How can one small protein grip a surface that is part oily and part charged? The site considered here, on a PIN domain-containing protein from Pseudomonadota, sets aromatic and aliphatic side chains beside loops rich in aspartate. A binder has to cover nonpolar surface while leaving charged groups with either water or a partner.

Target sequence: MPNLPFPRVVLDTNTVMALWLFEDPALARLRDAIEVRQFTLVTRADALDELRHVLAYRQFGVAAERQAAILTGYAARVTLLPDRDGPALVDAPAQALPALPLCRDRDDQKFLEIARDGEASHLISRDKALLKLNRHRLLRSLFAVLTPENFAQAFASR

The starting design is a helical minibinder of 84 residues: HMTQAQIEKKVARIKAQAQNLLFDLIMGKMPYEELLEKLLALRKDHDEFVREEGEYFTKKQKEKLKEYKKLIEELIKEVREKLQ

This is the structural model for those sequences.
């Protein structure tokens, strides 16, 4: 069933956890599509750092070997955007990027930035604060914000 | 009644739902009242599944569902404590 591709997609930390740590069976088709590289995943070093921190949280009880395997596997699947604070930013146009709405949860603002900067078509999240921004005036020409379930359904319908 | 494949998929789904709610608790992703409502709904779904299909569970499926029930109850207790 041919449709327009979803060339670049951003996953928030919970979605990465649901796909590869929790192995949620509702997301099995989406996980398979990512693993056969049907989508390009984009992220940034600060989002990878958050994933590393969350994988190590004691209450999840994840053995260090599995933490490393998940992090390494995810890092191998993603395209890493450059850090904004490096020397290369001295040469970039300071105001070329579209404006973003403010997320109530400041820790999640990085995912909006990653999706804009990576030219993603979708940001995938179950977080209400991010989902509230779907169809926000500033995002309508940039990317959609969907749950993993809704994104998987939209993909299946293509 | 459910097939074994359907039972196995739902056992895995209950696990994933409990783990997602644990993530939400740890990361502060929703108000505790809402989290409690979702945990109570998951417990009800788990208990109804055990009641309706339990005679068809393998020994391993029974053990898993007991483990998941324990996690759900621990999360309910913790969230109630935060609500006072």
């Amino acid at each position: 069933m041919p449709n327009l591709p979803f060339p670049r997609v951003v996953l928030d930390t919970n979605t990465v956890m649901a796909l590869w740590l929790f192995e949620d069976p509702a997301l099995a088709r989406l996980r398979d599509a990512i693993e056969v590289r049907q989508f390009t995943l984009v992220t940034r070093a600060d989002a990878l750092d958050e994933l590393r921190h969350v994988l190590a949280y004691r209450q999840f009880g994840v053995a260090a070997e599995r933490q490393a395997a998940i992090l390494t596997g995810y890092a191998a699947r993603v395209t890493l955007l450059p850090d904004r604070d490096g020397p290369a930013l001295v040469d970039a146009p300071a105001q070329a990027l579209p404006a973003l709405p403010l997320c109530r949860d400041r820790d999640d603002q990085k995912f909006l930035e990653i999706a804009r900067d990576g030219e993603a078509s979708h940001l995938i999240s179950r977080d209400k604060a991010l989902l509230k921004l779907n169809r926000h005036r500033l995002l309508r020409s940039l990317f959609a914000v969907l749950t993993p379930e809704n994104f998987a359904q939209a993909f299946a319908s293509r | 009644h459910m097939t074994q494949a359907q039972i196995e998929k739902k056992v895995a789904r209950i696990k994933a739902q409990a783990q997602n709610l644990l993530f939400d608790l740890i990361m502060g992703k929703m108000p505790y009242e809402e989290l409690l409502e979702k945990l109570l709904a998951l417990r009800k779904d788990h208990d109804e599944f055990v009641r309706e299909e339990g005679e068809y569970f393998t020994k391993k499926q029974k053990e898993k569902l007991k483990e998941y029930k324990k996690l759900i109850e621990e999360l309910i207790k913790e969230v109630r404590e935060k609500l006072q």

All the effects described below are calculated by scoring the interface in predicted structures, so neither structures nor outcomes are measured. Each variant is built on the best design so far, called the template, and compared with it.

What happens when binder Gln19 goes to Tyr and Ile26 to Leu?

Prediction: The variant scores far above the starting design and becomes the template. Both positions lie on the binder's first helix and keep their partners: residue 19 rests against target Phe22, and residue 26 against target Tyr57, Gln59 and Phe60. Tyrosine may offer Phe22 a better packing face, and leucine may fit its aromatic neighbours more closely, but the two contributions cannot be separated.

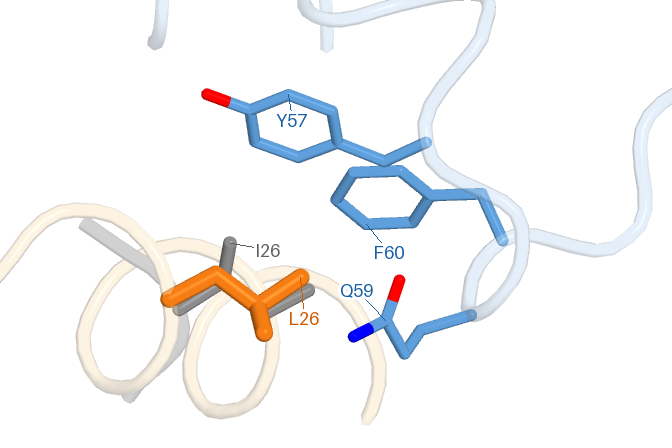
Ile26 to Leu beside target Tyr57, Gln59 and Phe60, with the old side chain gray, the new one orange and target residues blue. In every panel, a dashed line is a polar contact in that particular model; the text counts only contacts that most of the models share.

How does the template respond to Ala12 to Trp together with Tyr19 to Ile?

Prediction: The pair is strongly disfavored by the calculation. In the template, Ala12 touches target Pro25 and Tyr19 touches target Phe22, whereas the variant cannot be placed reliably on the target. The bulky indole may crowd Pro25, the loss of the ring at 19 may matter, or both.

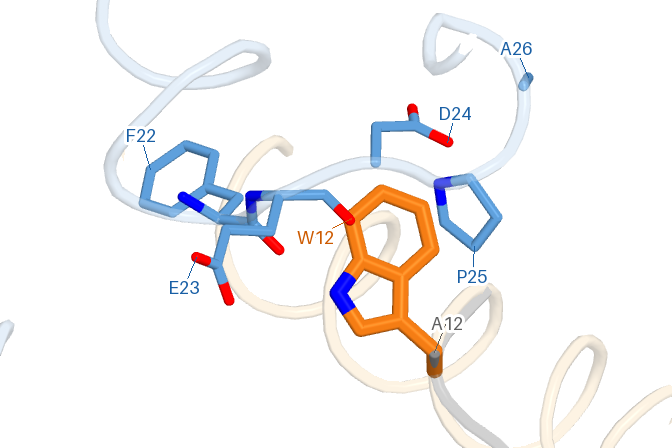
Ala12 to Trp, overlaid on the template's pose, with target Phe22 through Ala26.

What about Ala12 to Val on its own?

Prediction: This is far inferior by the score. Valine still meets target Pro25, but binder Arg13 loses its salt bridge to target Asp24, and binder Phe23 loses contact with target Phe22. The branched side chain plausibly nudges the helix out of position, suggesting that there is little spare room here.

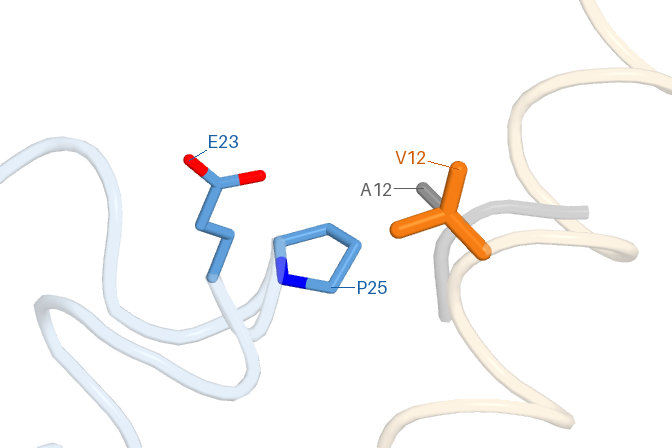
Ala12 to Val near target Glu23 and Pro25.

What follows from changing binder Ala16 to Lys and Leu22 to Gln?

Prediction: The combination is predicted to be strongly deleterious. Ala16 originally lies against target Asp24, and Leu22 against target Gln59 and Phe60. Lysine could in principle pair with the aspartate, but no dependable model of the complex emerges to show it. Crowding at 16 and lost nonpolar packing at 22 are both possible causes.

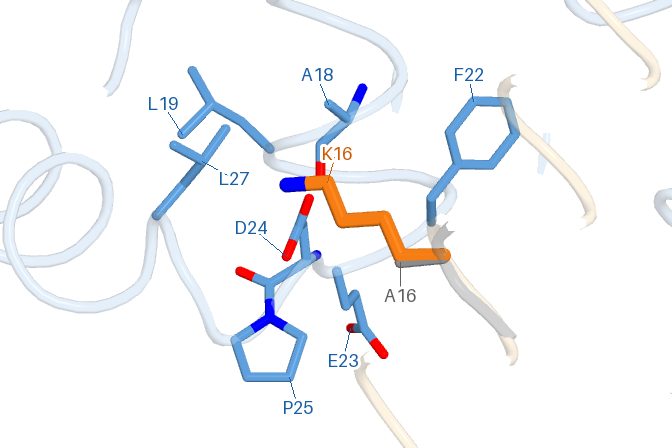
Ala16 to Lys, overlaid on the template's pose, with target residues including Phe22, Asp24 and Pro25.

How does the binder fare with Arg13 to Lys and Ala16 to Tyr?

Prediction: It scores far below the template. Tyr16 reaches target Phe22, Asp24 and Pro25 and hydrogen bonds to the backbone of Glu23. Lys13, however, has no stable partner, giving up arginine's salt bridge to Asp24 and its contact with Pro25. Binder Asn20 and Met27 gain contacts with target Asn14 and Glu50 respectively, while binder Lys9 leaves Pro25, and binder Asn20 and Phe23 leave Phe22. The pattern suggests a shifted helix whose new contacts do not repay the lost ones.

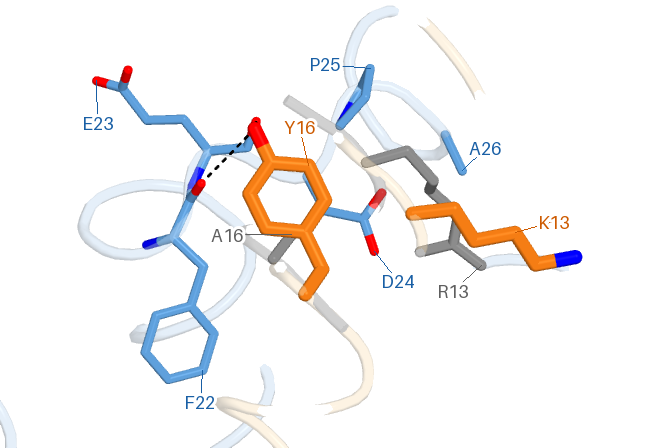
Arg13 to Lys and Ala16 to Tyr along target Phe22 through Ala26.

Farther along the same helix, what do Phe23 to Leu and Met27 to Gln do?

Prediction: The variant is inferior by the score. Phe23 sits in the middle of the site, among target Thr13, Asn14, Met17, Phe22, Val54 and Phe60. Leucine loses Thr13 and Val54 and picks up target Tyr57. Gln27 keeps methionine's contact with Tyr57 and hydrogen bonds to Asn14, but also leaves Val54. Uncovering that valine may be part of the cost.

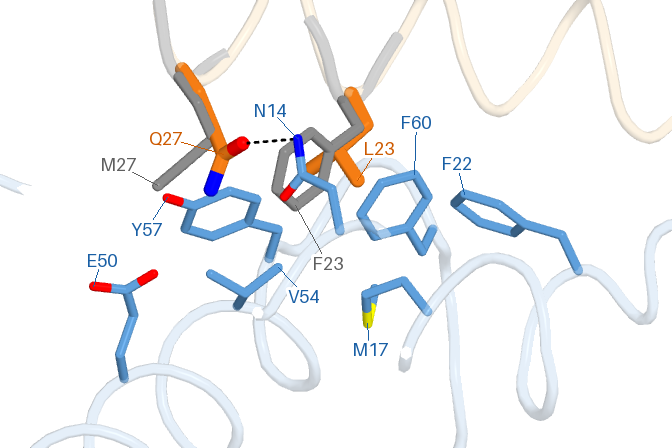
Phe23 to Leu and Met27 to Gln amid target residues including Asn14, Val54, Tyr57 and Phe60.

What does binder Leu22 to Gln do alone?

Prediction: The calculation strongly disfavors it. Leucine's packing against target Gln59 and Phe60 gives way to an uncertain binding arrangement, perhaps because an amide is a poor cover for the phenyl ring. This mutation could therefore account for the earlier result with Ala16 to Lys, leaving the lysine's own effect unknown.

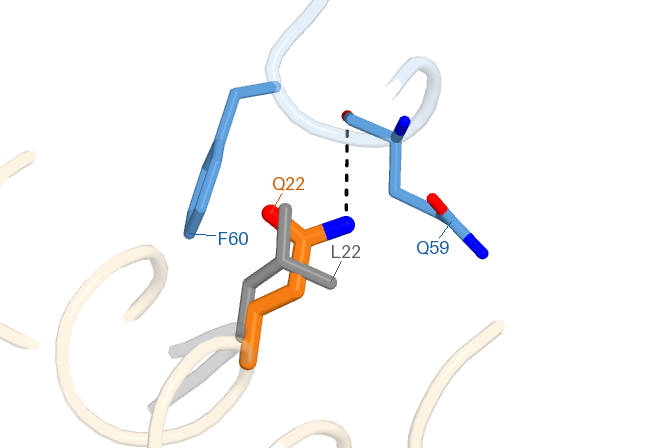
Leu22 to Gln beside target Gln59 and Phe60.

Where does binder Phe23 to Val rank?

Prediction: It falls far below the template in score. Valine is much shorter than the ring that spans target Met17, Phe22, Val54 and Phe60, but the variant has no trustworthy placement, so the cause remains unsettled.

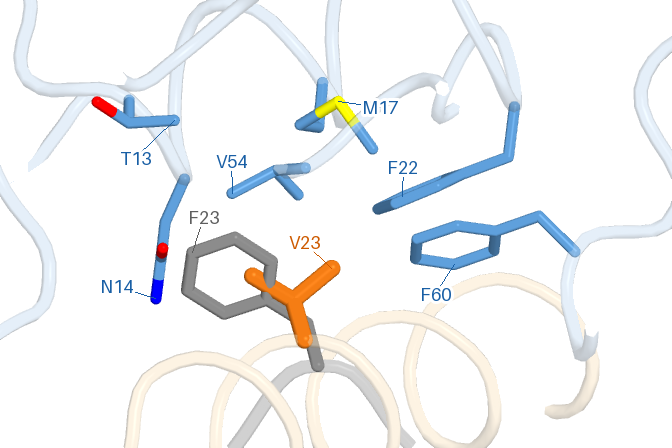
Phe23 to Val among target Thr13, Asn14, Met17, Phe22, Val54 and Phe60.

What if the binder's charged residues change, Lys29 to Arg and Glu34 to Lys?

Prediction: A large deleterious effect is predicted. Lys29, in the loop after the first helix, forms salt bridges with target Asp105, Asp108 and Asp127, while Glu34, on the second helix, pairs with target Lys128. The variant's contacts cannot be assigned with confidence. Reversing the charge at 34 could repel Lys128, and arginine may fit the acidic cluster differently, but neither mutation is tested alone.

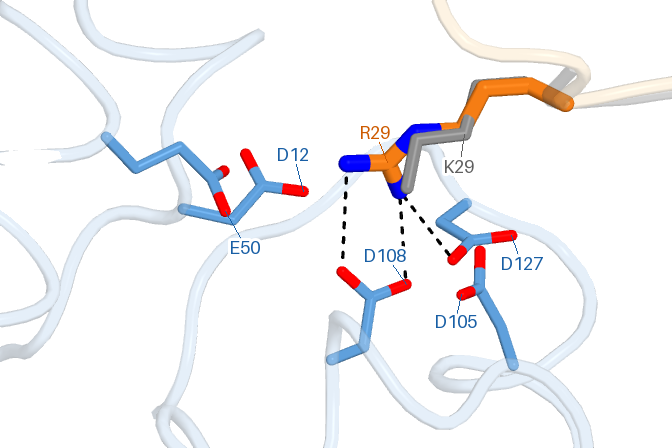
Lys29 to Arg with target Asp12, Glu50, Asp105, Asp108 and Asp127.

How is binder Leu26 to Asn received?

Prediction: By the score, it is greatly inferior. Leucine nestles against target Tyr57, Gln59 and Phe60, and with asparagine the binder's position becomes doubtful. A polar amide probably suits this largely aromatic patch less well than a hydrocarbon does.

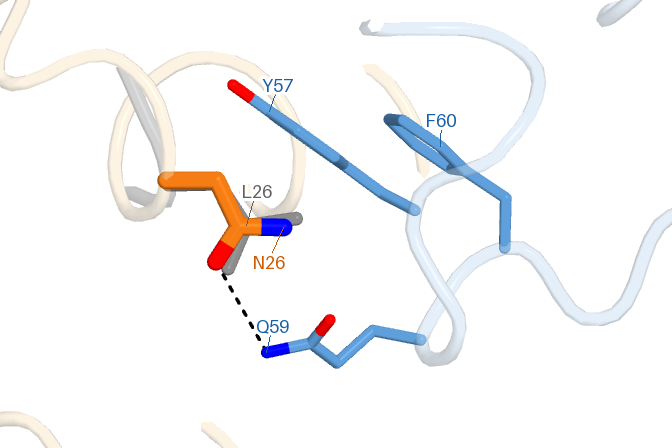
Leu26 to Asn facing target Tyr57, Gln59 and Phe60.

What comes of pairing Leu22 to Met with Met27 to Ala in the binder?

Prediction: This pair is heavily disfavored by the calculation. The template uses Leu22 against target Gln59 and Phe60, and Met27 against target Val54 and Tyr57; the variant yields no reliable complex. Both replacements are nonpolar, so alanine's short reach or methionine's different shape may be responsible.

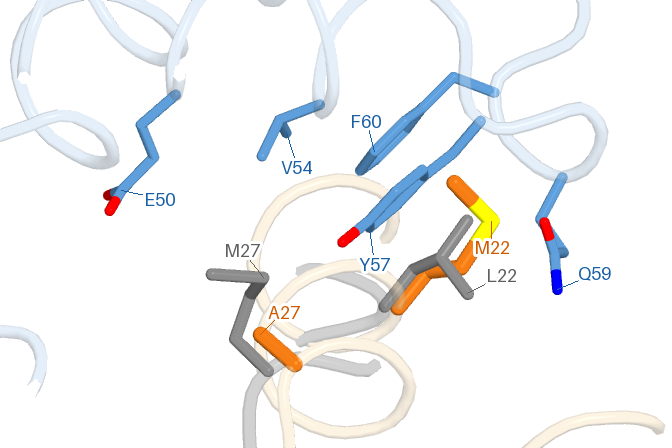
Leu22 to Met and Met27 to Ala, overlaid on the template's pose, with target Glu50, Val54, Tyr57, Gln59 and Phe60.

And binder Met27 to Leu by itself?

Prediction: The variant scores far below the template. Its docking is uncertain, so new contacts cannot be read. Methionine's long, unbranched chain may reach target Val54 and Tyr57 in a way that leucine cannot copy, despite their similar size.

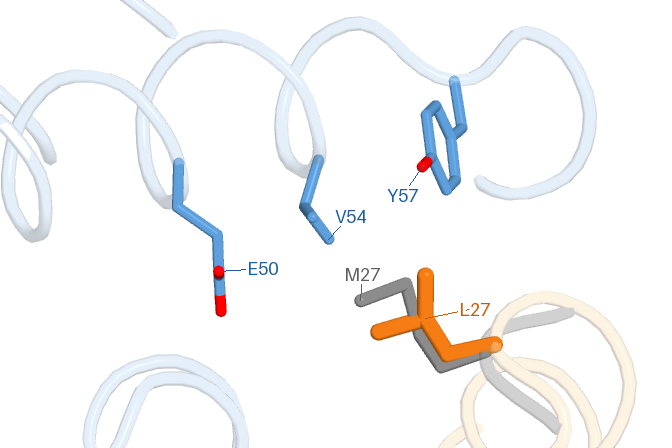
Met27 to Leu, overlaid on the template's pose, near target Glu50, Val54 and Tyr57.

What is the effect of binder Tyr19 to Phe with Leu26 to Trp?

Prediction: Together they are predicted to be highly deleterious. One removes a hydroxyl from the ring beside target Phe22, and the other puts a large indole where leucine meets target Tyr57, Gln59 and Phe60. Overfilling at 26 is a reasonable guess, but no convincing bound structure results, and the hydroxyl could also matter.

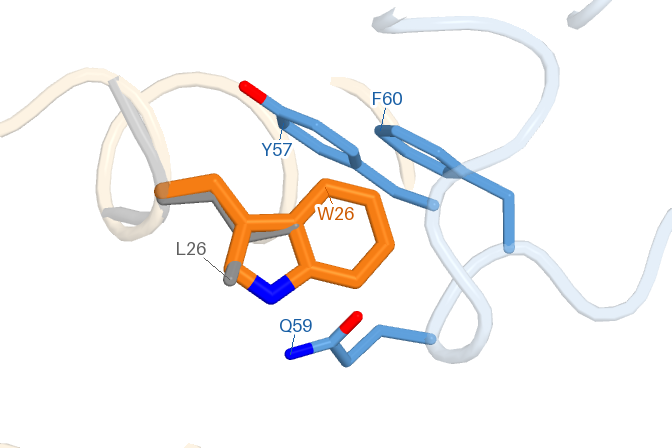
Leu26 to Trp, overlaid on the template's pose, with target Tyr57, Gln59 and Phe60.

How does binder Phe23 to Thr compare?

Prediction: It is predicted to be about neutral, and the template keeps Phe23. Of the ring's partners, threonine retains only target Phe60. Elsewhere, binder Asn20 and binder Asp24 gain hydrogen bonds to target Asn14, the former to its backbone. Binder Arg13 reaches target Ala26, while binder Lys29 loses its bridge to target Asp105. The new polar contacts may offset the lost packing. Since valine is about the same size and fares far worse, bulk alone cannot explain this position.

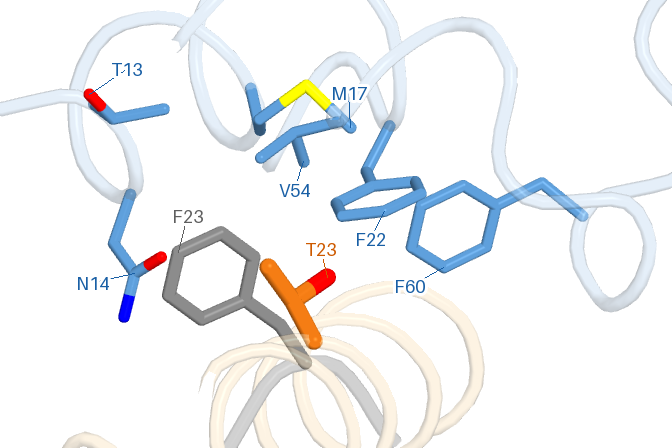
Phe23 to Thr among target Thr13, Asn14, Met17, Phe22, Val54 and Phe60.

What happens with binder Leu22 to His?

Prediction: The result is far inferior by the score. Histidine brings a polar ring to the position facing target Gln59 and Phe60, and the complex is no longer modelled with confidence. As with glutamine, the likely loss is leucine's nonpolar fit.

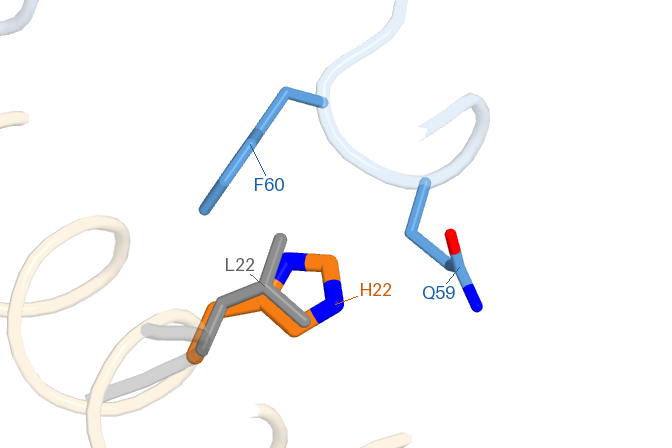
Leu22 to His beside target Gln59 and Phe60.

What does Lys9 to Tyr do, early in the binder's first helix?

Prediction: It is strongly favored by the calculation and joins the template. Tyrosine lies against target Pro25, as lysine does, and binder Arg13 gains a contact with target Ala26. Aromatic rings often stack well on proline, which may explain the gain over a flexible, charged chain.

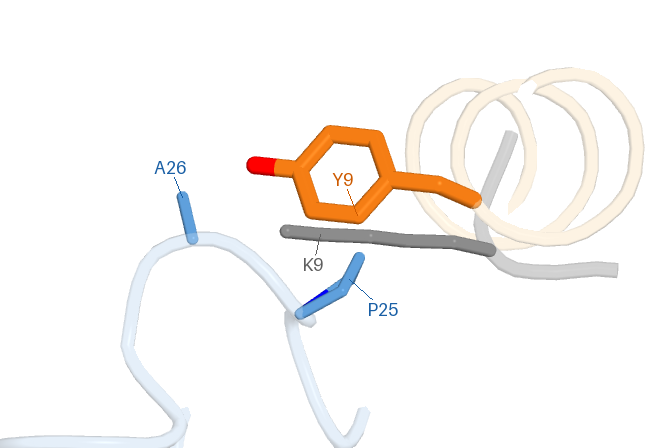
Lys9 to Tyr next to target Pro25 and Ala26.

The best design overall carries Lys9 to Tyr, Gln19 to Tyr and Ile26 to Leu. It scores far above the start, and its interface is predicted with confidence.

Its sequence is: HMTQAQIEYKVARIKAQAYNLLFDLLMGKMPYEELLEKLLALRKDHDEFVREEGEYFTKKQKEKLKEYKKLIEELIKEVREKLQ

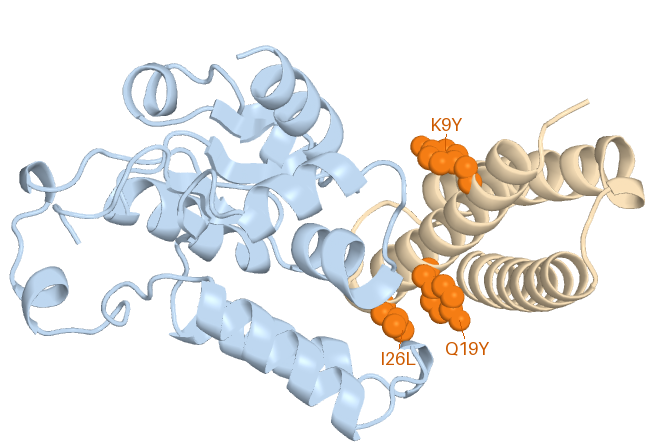
The whole final complex, with the target pale blue, the binder pale orange and side chains that differ from the start as orange spheres.

Against this target, the predictions favor one closely fitted helix supported by salt bridges. Along the target's Asp24 to Ala26 loop, they favor binder Tyr9 on the proline, Arg13 paired with the aspartate, and a small alanine at 12. Alanine is also the safest choice at 16, although it is only changed in pairs. Across the nonpolar patch, they favor binder Tyr19 on target Phe22, leucines at 22 and 26 beside target Phe60, and Met27 on target Val54 and Tyr57. Binder Phe23 fills the centre, though threonine scores similarly with different contacts. At the charged edge, the favored design keeps Lys29 among the target's aspartates and Glu34 opposite target Lys128.

The calculations argue against added bulk at binder position 12, polar side chains at 22 or 26, valine at 23 and leucine at 27. On the weaker evidence of paired mutations, they also discourage tryptophan at 26 and a positive charge at 34.